Scientist: The target is a CheW-like domain-containing protein from Verrucomicrobiota, possibly just one domain of it: MLFLVFQVGADRYALEAARVIEVLAMVELHKIAGAPVGTAGEFVYRGEPVPVLDLCLLTLGRASNLRLSTRVILLRHEPQPGVLKPLGLIAEHATELAQKSLGEFTSVGDGLVAPDPRGRLRLLQLDKLLTPELRDLLAVYYFTQTLETDAV

The starting binder is a nanobody, numbered sequentially along its chain: EVQLVESGGGLVQPGGSLRLSCAASGRTSMKLFLGWYRQAPGKGRELVAGINGEGGRTGYADSVKGRFTISRDNAKNTLYLQMNSLRPEDTAVYYCAFFVRRDKEGVYISQFYWGQGTLVTVSS

Predicted starting complex, target first:
Amino acid sequence: MLFLVFQVGADRYALEAARVIEVLAMVELHKIAGAPVGTAGEFVYRGEPVPVLDLCLLTLGRASNLRLSTRVILLRHEPQPGVLKPLGLIAEHATELAQKSLGEFTSVGDGLVAPDPRGRLRLLQLDKLLTPELRDLLAVYYFTQTLETDAV
Amino acid sequence: EVQLVESGGGLVQPGGSLRLSCAASGRTSMKLFLGWYRQAPGKGRELVAGINGEGGRTGYADSVKGRFTISRDNAKNTLYLQMNSLRPEDTAVYYCAFFVRRDKEGVYISQFYWGQGTLVTVSS
């Protein structure tokens, strides 16, 4: 299967391409006041507001470097079974694809890692990066969207 | 800056009723989204009920539909949750949440706040 490859600091990460809606160049983000650490902001994608998290901030405690290869990975997030919502992730060097099987990823510490000719790949495990505070933000964010329409 | 203060929690017998209040202070907009969330011991926080800024649309968790009613009083900047036919599984800390999204001069501005919570215990 196809994986999108990106970096978080010195580590190479992989995300199933089937979960990716689109890889965007950095867009202007607007802050969400009161949002927890790890939130980069939000933007409007095809008429719909989308929250954006910063992978370096979540993993390393520092903001991502804004380079030409830095991207917003727009993915299908599943906050509840059967419910799909867009979520943006800022990722460095998000310009490479890799062909792998999920079976190539094996446990190393608390992560899943696969060998690769260009350096080992760590499987992105978004569930392990989301703090309770971020889960609360996303829950409110998405539910608010269900109440923004006045149409009957 | 917005501050949210919940009140009205307490101990109640099964089948009883409570009314929770959430007072919002500071600079607020009447076009705000307001909601109630709850957290039982050892569980994650879950949605209970929400109401849009104008009060025309509401949403409820399936577990509380028909028993709980969310409302707001814009003159008092207060959100309410009327809880009827309470059950032991409704035992939790109840939080109000405040989320507003507005377009100001083409700039998208969102705000997100939680209250400190109020404990509801439903027990014999």
């Amino acid at each position: 299967m196809l994986f999108l490859v990106f970096q978080v600091g010195a580590d190479r990460y992989a995300l199933e391409a089937a979960r990716v809606i689109e890889v965007l160049a950095m867009v202007e983000l607007h802050k969400i006041a009161g949002a927890p650490v790890g939130t980069a902001g939000e933007f409007v994608y095809r008429g719909e507001p989308v929250p954006v998290l910063d992978l370096c901030l979540l993993t390393l405690g520092r903001a991502s470097n804004l380079r030409l290869s830095t991207r917003v990975i727009l993915l299908r997030h599943e906050p509840q079974p059967g419910v799909l919502k867009p979520l943006g992730l800022i990722a460095e060097h998000a310009t490479e694809l890799a062909q792998k099987s999920l079976g190539e990823f094996t446990s190393v510490g608390d992560g899943l890692v696969a060998p690769d000719p260009r350096g080992r790949l760590r499987l992105l495990q978004l569930d392990k990066l989301l703090t309770p505070e971020l889960r609360d933000l996303l829950a409110v964010y998405y539910f608010t969207q269900t109440l923004e329409t006045d149409a009957v | 800056e917005v501050q949210l203060v919940e009140s009205g929690g307490g101990l109640v017998q099964p089948g009883g009723s409570l009314r929770l209040s959430c007072a919002a202070s500071g600079r607020t907009s009447m076009k705000l989204f307001l909601g109630w969330y709850r957290q039982a011991p050892g569980k994650g926080r879950e949605l209970v009920a929400g109401i849009n800024g104008e009060g025309g649309r509401t949403g409820y968790a399936d577990s509380v539909k028909g028993r709980f009613t969310i409302s707001r009083d814009n003159a008092k900047n207060t959100l309410y949750l009327q809880m009827n036919s309470l059950r032991p599984e409704d035992t939790a800390v109840y939080y109000c949440a405040f989320f507003v999204r507005r377009d100001k001069e083409g700039v998208y501005i969102s705000q997100f706040y939680w209250g400190q919570g109020t404990l509801v215990t439903v027990s014999s």

Where is the site?

Colleague: It spans the target's helical stretch from D136 to E148, the loop just beyond, strand residues E42 to V44 and P49, and the loop from H30 to G34. All structures and outcomes here are computed, with no experimental confirmation. The starting nanobody has no reliable placement on the target, and it is our first working design.

Scientist: What does F99V/Y108H do in the nanobody's CDR3?

Colleague: It is predicted to be damaging. One aromatic ring becomes a small branched group and the other a more polar ring. Neither design docks convincingly, so contacts offer no explanation.

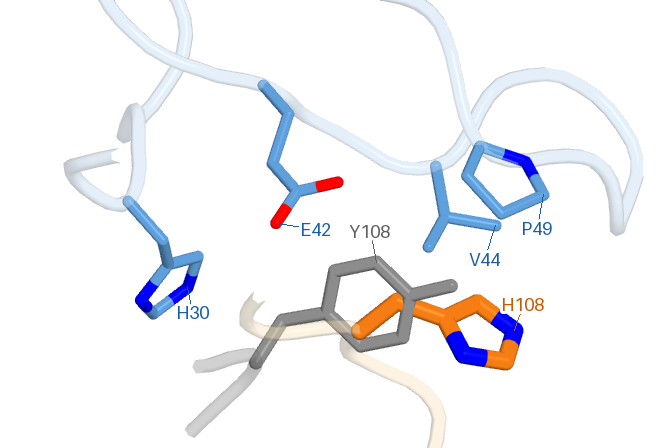
Y108H near target H30, E42, V44 and P49, with the old side chain gray, the new one orange and target residues blue. The close-ups each come from a single predicted structure, whose polar contacts are dashed; the description keeps to bonds found in a majority of the models.

Scientist: And N52G/R101F?

Colleague: That pair is also predicted to be damaging. CDR2 loses an amide and CDR3 trades a positive charge for a ring, but the placement remains too uncertain to say which matters.

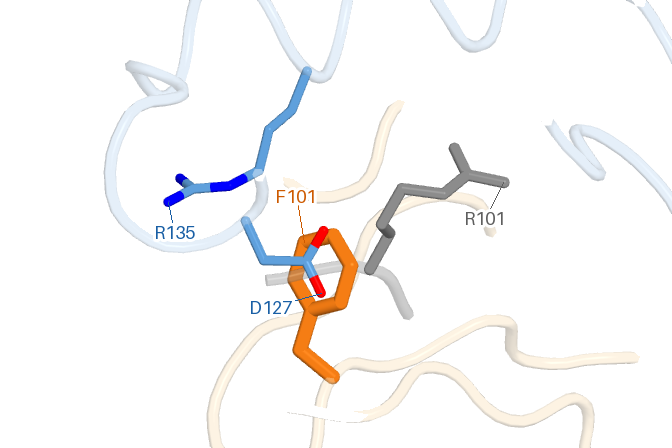
R101F with target D127 and R135, the old binder laid onto the new pose.

Scientist: What about G50E/R101Y?

Colleague: The prediction is again a damaging one. This mutant adds an acid to CDR2 and removes the same CDR3 arginine, with no dependable interface to interpret.

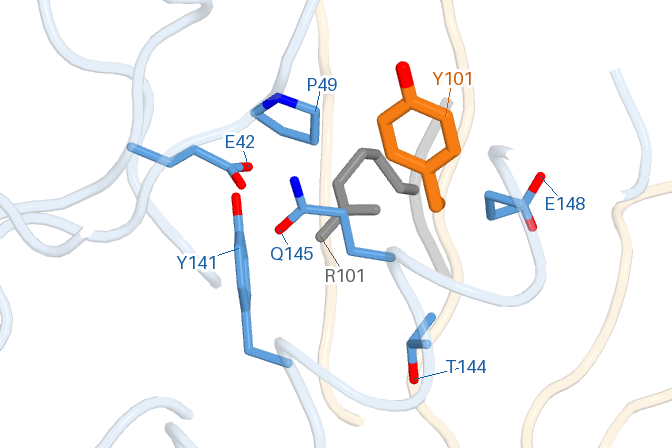
R101Y with target E42, P49, Y141 and E148.

Scientist: How does G50D/I51W fare in CDR2?

Colleague: It is predicted to be neutral. Neither the aspartate nor the bulky tryptophan holds a consistent contact with the target, and we keep the starting sequence.

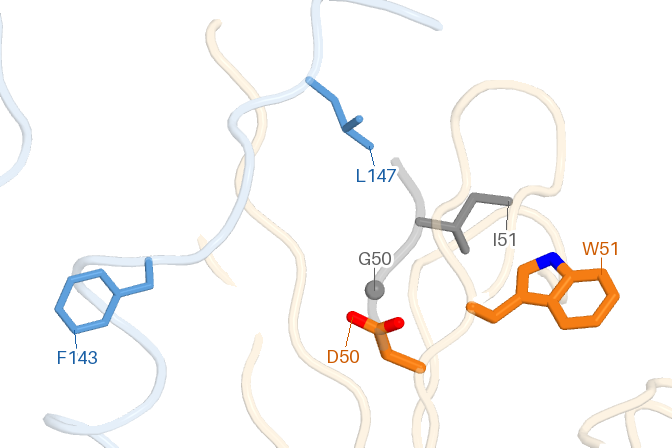
G50D/I51W with target F143 and L147.

Scientist: What happens with F33T/Y108L?

Colleague: This mutant is predicted to be advantageous and becomes the working design. The nanobody now has a defined position. T33 in CDR1 rests against T144 and L147 of the target helix, while L108 in CDR3 lies against target H30, E42 and V44. Smaller side chains may fit where the rings did not, though either replacement could be responsible.

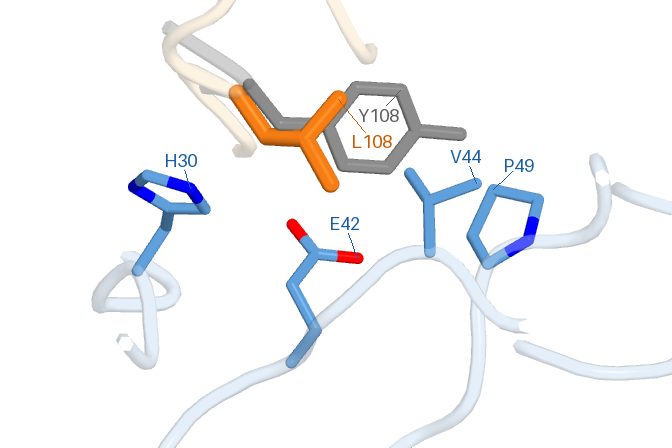
Y108L with target H30, E42, V44 and P49.

Scientist: Then Q111E/F112L in CDR3?

Colleague: It too is predicted to be advantageous, so both replacements carry forward. E111 touches target A33 as the glutamine did. L112 keeps the phenylalanine's backbone hydrogen bond to A33 and its nonpolar contact with target L137 and V140. Elsewhere, binder R57 gains a hydrogen bond to the backbone of target D150. With the local contacts unchanged, the source of the gain is unclear.

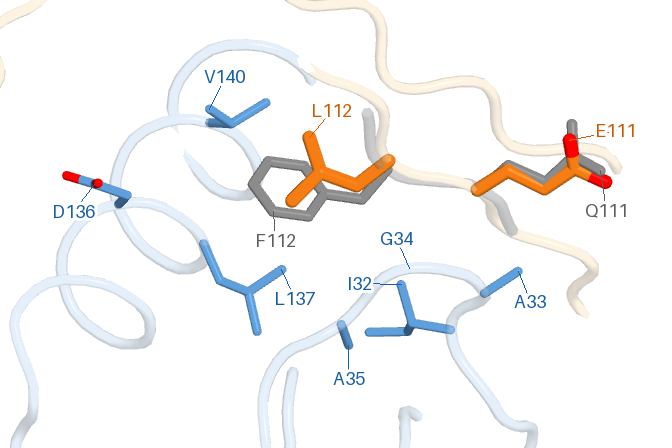
Q111E/F112L with target A33, L137 and V140.

Scientist: What does R101K/L112K do?

Colleague: It is predicted to be severely damaging, leaving no reliable placement. In the working design, R101 forms salt bridges with target E42 and E148 and lies against P49 and Y141. Lysine keeps the charge but lacks the broad guanidinium group that may help span both acids. K112, meanwhile, brings a charge to the position facing nonpolar L137 and V140. Either could explain the loss.

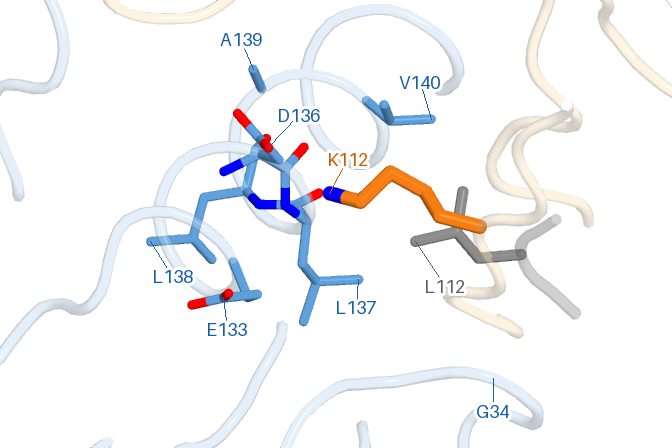
L112K with target D136, L137 and V140, the mutant laid onto the earlier design's pose.

Scientist: How about T58Y/E111F?

Colleague: A severely damaging result is predicted, and the docking becomes uncertain. T58 in CDR2 only grazes target L147, and E111 contacts A33. Two large rings may be hard to accommodate, but such modest contacts do not explain so large a drop.

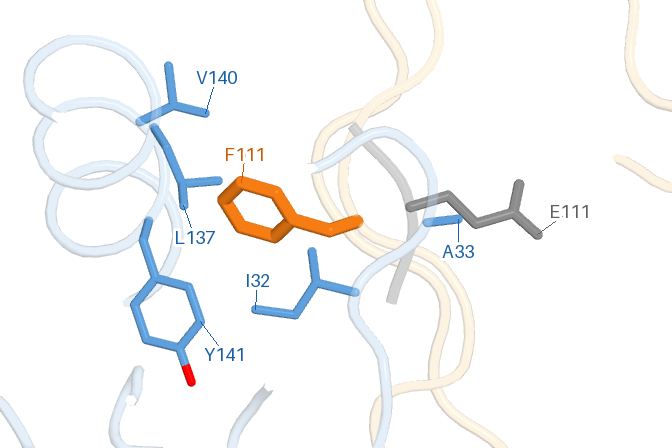
E111F with target I32, A33, L137 and V140.

Scientist: And the conservative pair L108V/S110T?

Colleague: It is predicted to be damaging. L108 reaches target H30, E42, F43, V44 and P49, whereas the shorter valine merely brushes H30. T110 keeps the serine's contact with target I32 and its hydrogen bonds to A33 and E42, and also presses against E42. Binder R101 loses contact with Y141, and binder V107 with H30. Lost reach or an extra methyl group could be unsettling CDR3.

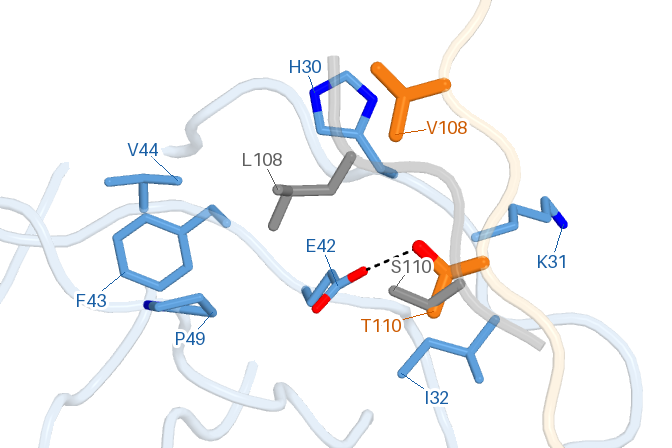
L108V/S110T with target H30, I32, E42, V44 and P49.

Scientist: What comes of R101E/L112F?

Colleague: This pair is predicted to be damaging. E101 makes no lasting contact, so the salt bridges to target E42 and E148 are gone. Binder R57 also loses its bond to D150, and V107 its contact with H30. F112 keeps the leucine's contacts and adds target P36 and D136. Since phenylalanine occupied this position in an earlier docked design, the likelier cause is placing an acid near two acids.

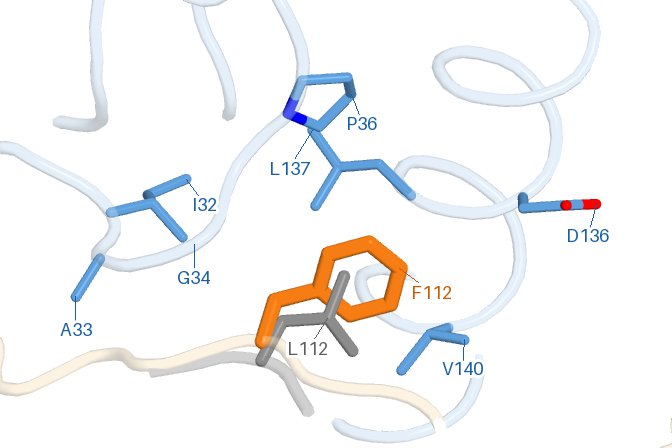
L112F with target A33, P36, D136, L137 and V140.

Scientist: What about T58I/R101F?

Colleague: It is predicted to be severely damaging, with no trustworthy placement left. Phenylalanine might cover target P49 and Y141, but cannot replace the arginine's salt bridges. Isoleucine also removes the hydroxyl at binder position 58, beside target L147, so the arginine's share is uncertain.

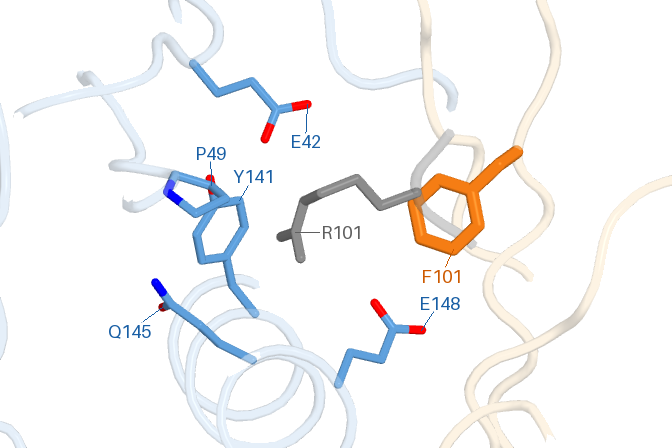
R101F with target E42, P49, Y141 and E148, the mutant laid onto the earlier design's pose.

Scientist: And R57K/L108V?

Colleague: That is predicted to be tolerated, with no real change, and the working design stays. R57 in CDR2 lies along target L147, D150 and A151 and bonds to the D150 backbone. Lysine keeps L147 and bonds to the T146 backbone instead. V108 again only brushes target H30. Unless the lysine compensates, this suggests that S110T contributes to the earlier loss with L108V.

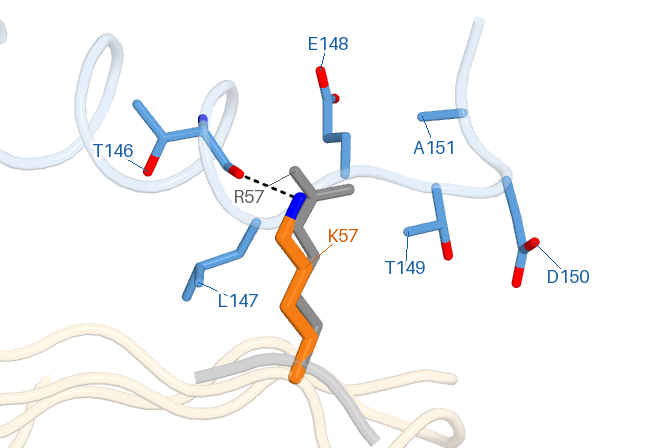
R57K with target T146, L147, D150 and A151.

Scientist: How does G59A/F99T do?

Colleague: The mutant is predicted to be damaging. A59 in CDR2 makes firmer contact with target F143 than glycine does. However, the F99 ring covers V140, Y141 and T144 on the target helix, and threonine barely reaches them. Binder N52 gains contact with L147 and S110 a backbone bond to E42, while R57 lets go of D150 and L108 of H30. Losing the ring's nonpolar surface is a plausible cause.

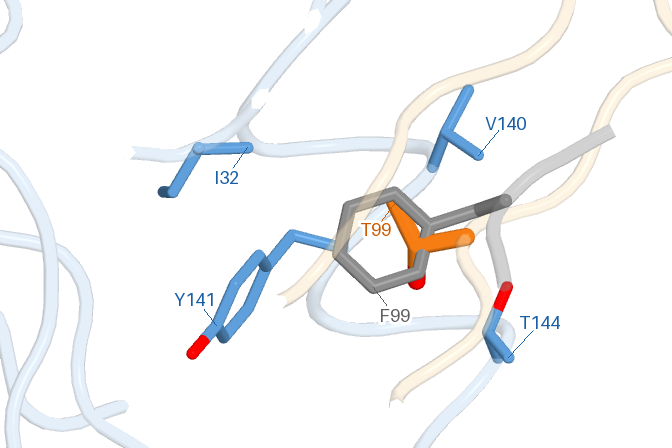
F99T with target I32, V140, Y141 and T144.

Scientist: What does T58R/S110W give?

Colleague: It is predicted to be severely damaging, and the nanobody no longer docks convincingly. S110 sits against target I32 and hydrogen-bonds to A33 and E42. Tryptophan lacks the hydroxyl and is probably too large for that space. Replacing T58, at the edge of target L147, with a long charged side chain may contribute too.

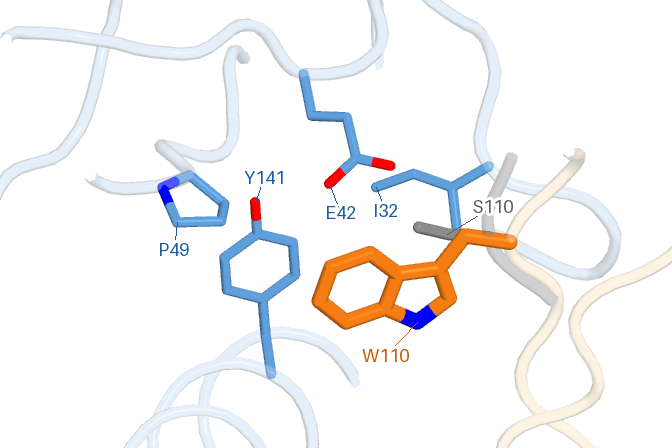
S110W with target I32, E42, P49 and Y141, the mutant laid onto the earlier design's pose.

Scientist: What about G55N/I109N?

Colleague: This pair is predicted to be advantageous and enters the working design. Neither old residue holds a steady contact. N55 in CDR2 now hydrogen-bonds to the backbone of target L147, and N109 in CDR3 lightly touches E42. Binder N52 gains contact with L147 and S110 a backbone bond to E42, although T33 loses a hydrogen bond to E148 and R57 its bond to D150. An amide suits exposed backbone near a helix end, which may account for part of the gain.

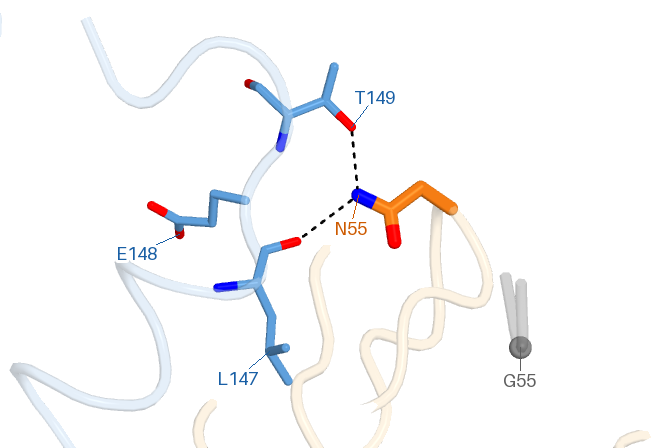
G55N with target L147, E148 and T149, the old binder laid onto the new pose.

Scientist: And F99L/S110T?

Colleague: It is predicted to be damaging. Leucine retains the phenylalanine's contacts with target V140 and Y141 but misses T144. T110 presses against E42 and loses the serine's backbone bond to it, while keeping the other hydrogen bonds. Binder T33 gains contacts with L147 and E148, but N52 and N55 lose their hold on L147. Even these mild changes in shape seem to shift the interface.

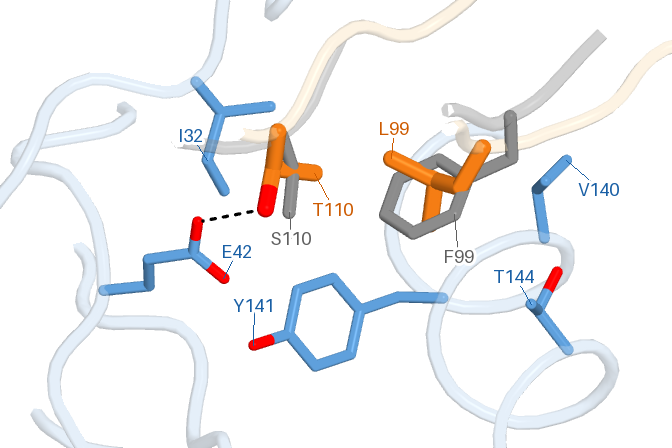
F99L/S110T with target I32, E42, V140, Y141 and T144.

Scientist: What happens with M30S/V107E?

Colleague: The prediction is advantageous, and both replacements are kept. Binder position 30, in CDR1, has no steady contact as either methionine or serine. E107 in CDR3 lies against target H30, as valine does. Polar residues may suit these positions better, but the contacts do not explain the improvement.

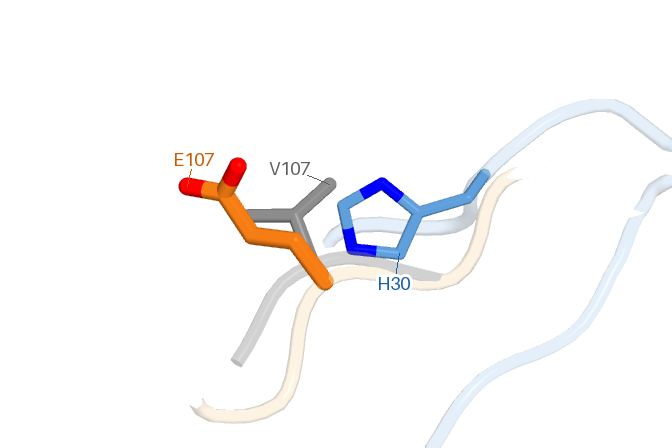
V107E with target H30.

Scientist: How does G50A/I51F fare?

Colleague: It is predicted to be severely damaging, and the defined placement disappears. G50 just touches target F143 and L147, and I51 grazes L147. Added bulk could crowd the helix or distort CDR2. The neutral G50D/I51W result says little here, because its parent had no reliable placement to lose.

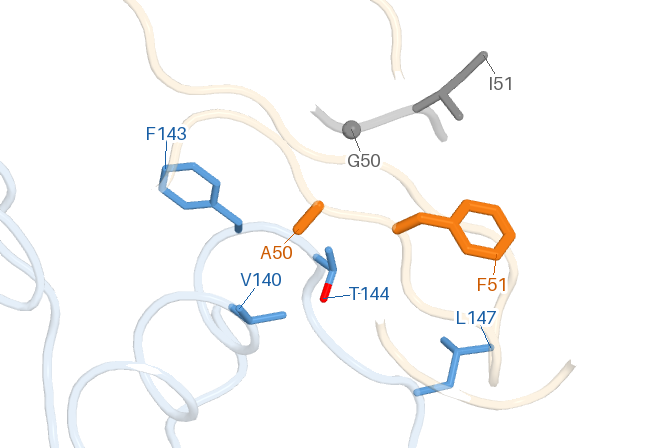
G50A/I51F with target V140, F143, T144 and L147.

Scientist: Which design is best overall?

Colleague: The one carrying M30S/F33T/G55N/V107E/Y108L/I109N/Q111E/F112L, which is predicted to be far better than the start and has a confidently modelled interface: EVQLVESGGGLVQPGGSLRLSCAASGRTSSKLTLGWYRQAPGKGRELVAGINGENGRTGYADSVKGRFTISRDNAKNTLYLQMNSLRPEDTAVYYCAFFVRRDKEGELNSELYWGQGTLVTVSS

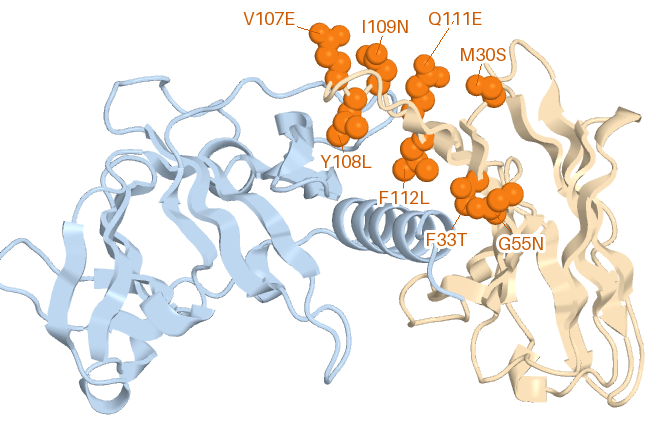
The final complex, with the target pale blue, the binder pale orange and side chains that differ from the start as orange spheres.

Scientist: So what does this target want from a binder?

Colleague: The predictions favor nonpolar cover along its helix, with polar contacts on either side. Binder F99 covers target V140, Y141 and T144, L112 meets L137 and V140, and the small T33 fits against T144. The framework helps, with Y37 and W114 on target V140, L47 on F143, and R45 forming a salt bridge with D136.

In CDR3, they favor arginine at 101 to bridge target E42 and E148, and serine at 110 to bond with E42. The backbones of binder 110 and 112 pair with target A33. Leucine at 108 reaches target H30, E42 and P49, though valine can be tolerated. In CDR2, N52 and N55 bond to the backbone of target L147, and R57 to that of T149.

Every replacement comes paired with another, so individual preferences remain inferences. With that limit, the predictions argue against replacing R101, shrinking F99, enlarging S110, putting a positive charge at 112, or adding bulk at 50, 51 and 58 in the docked nanobody.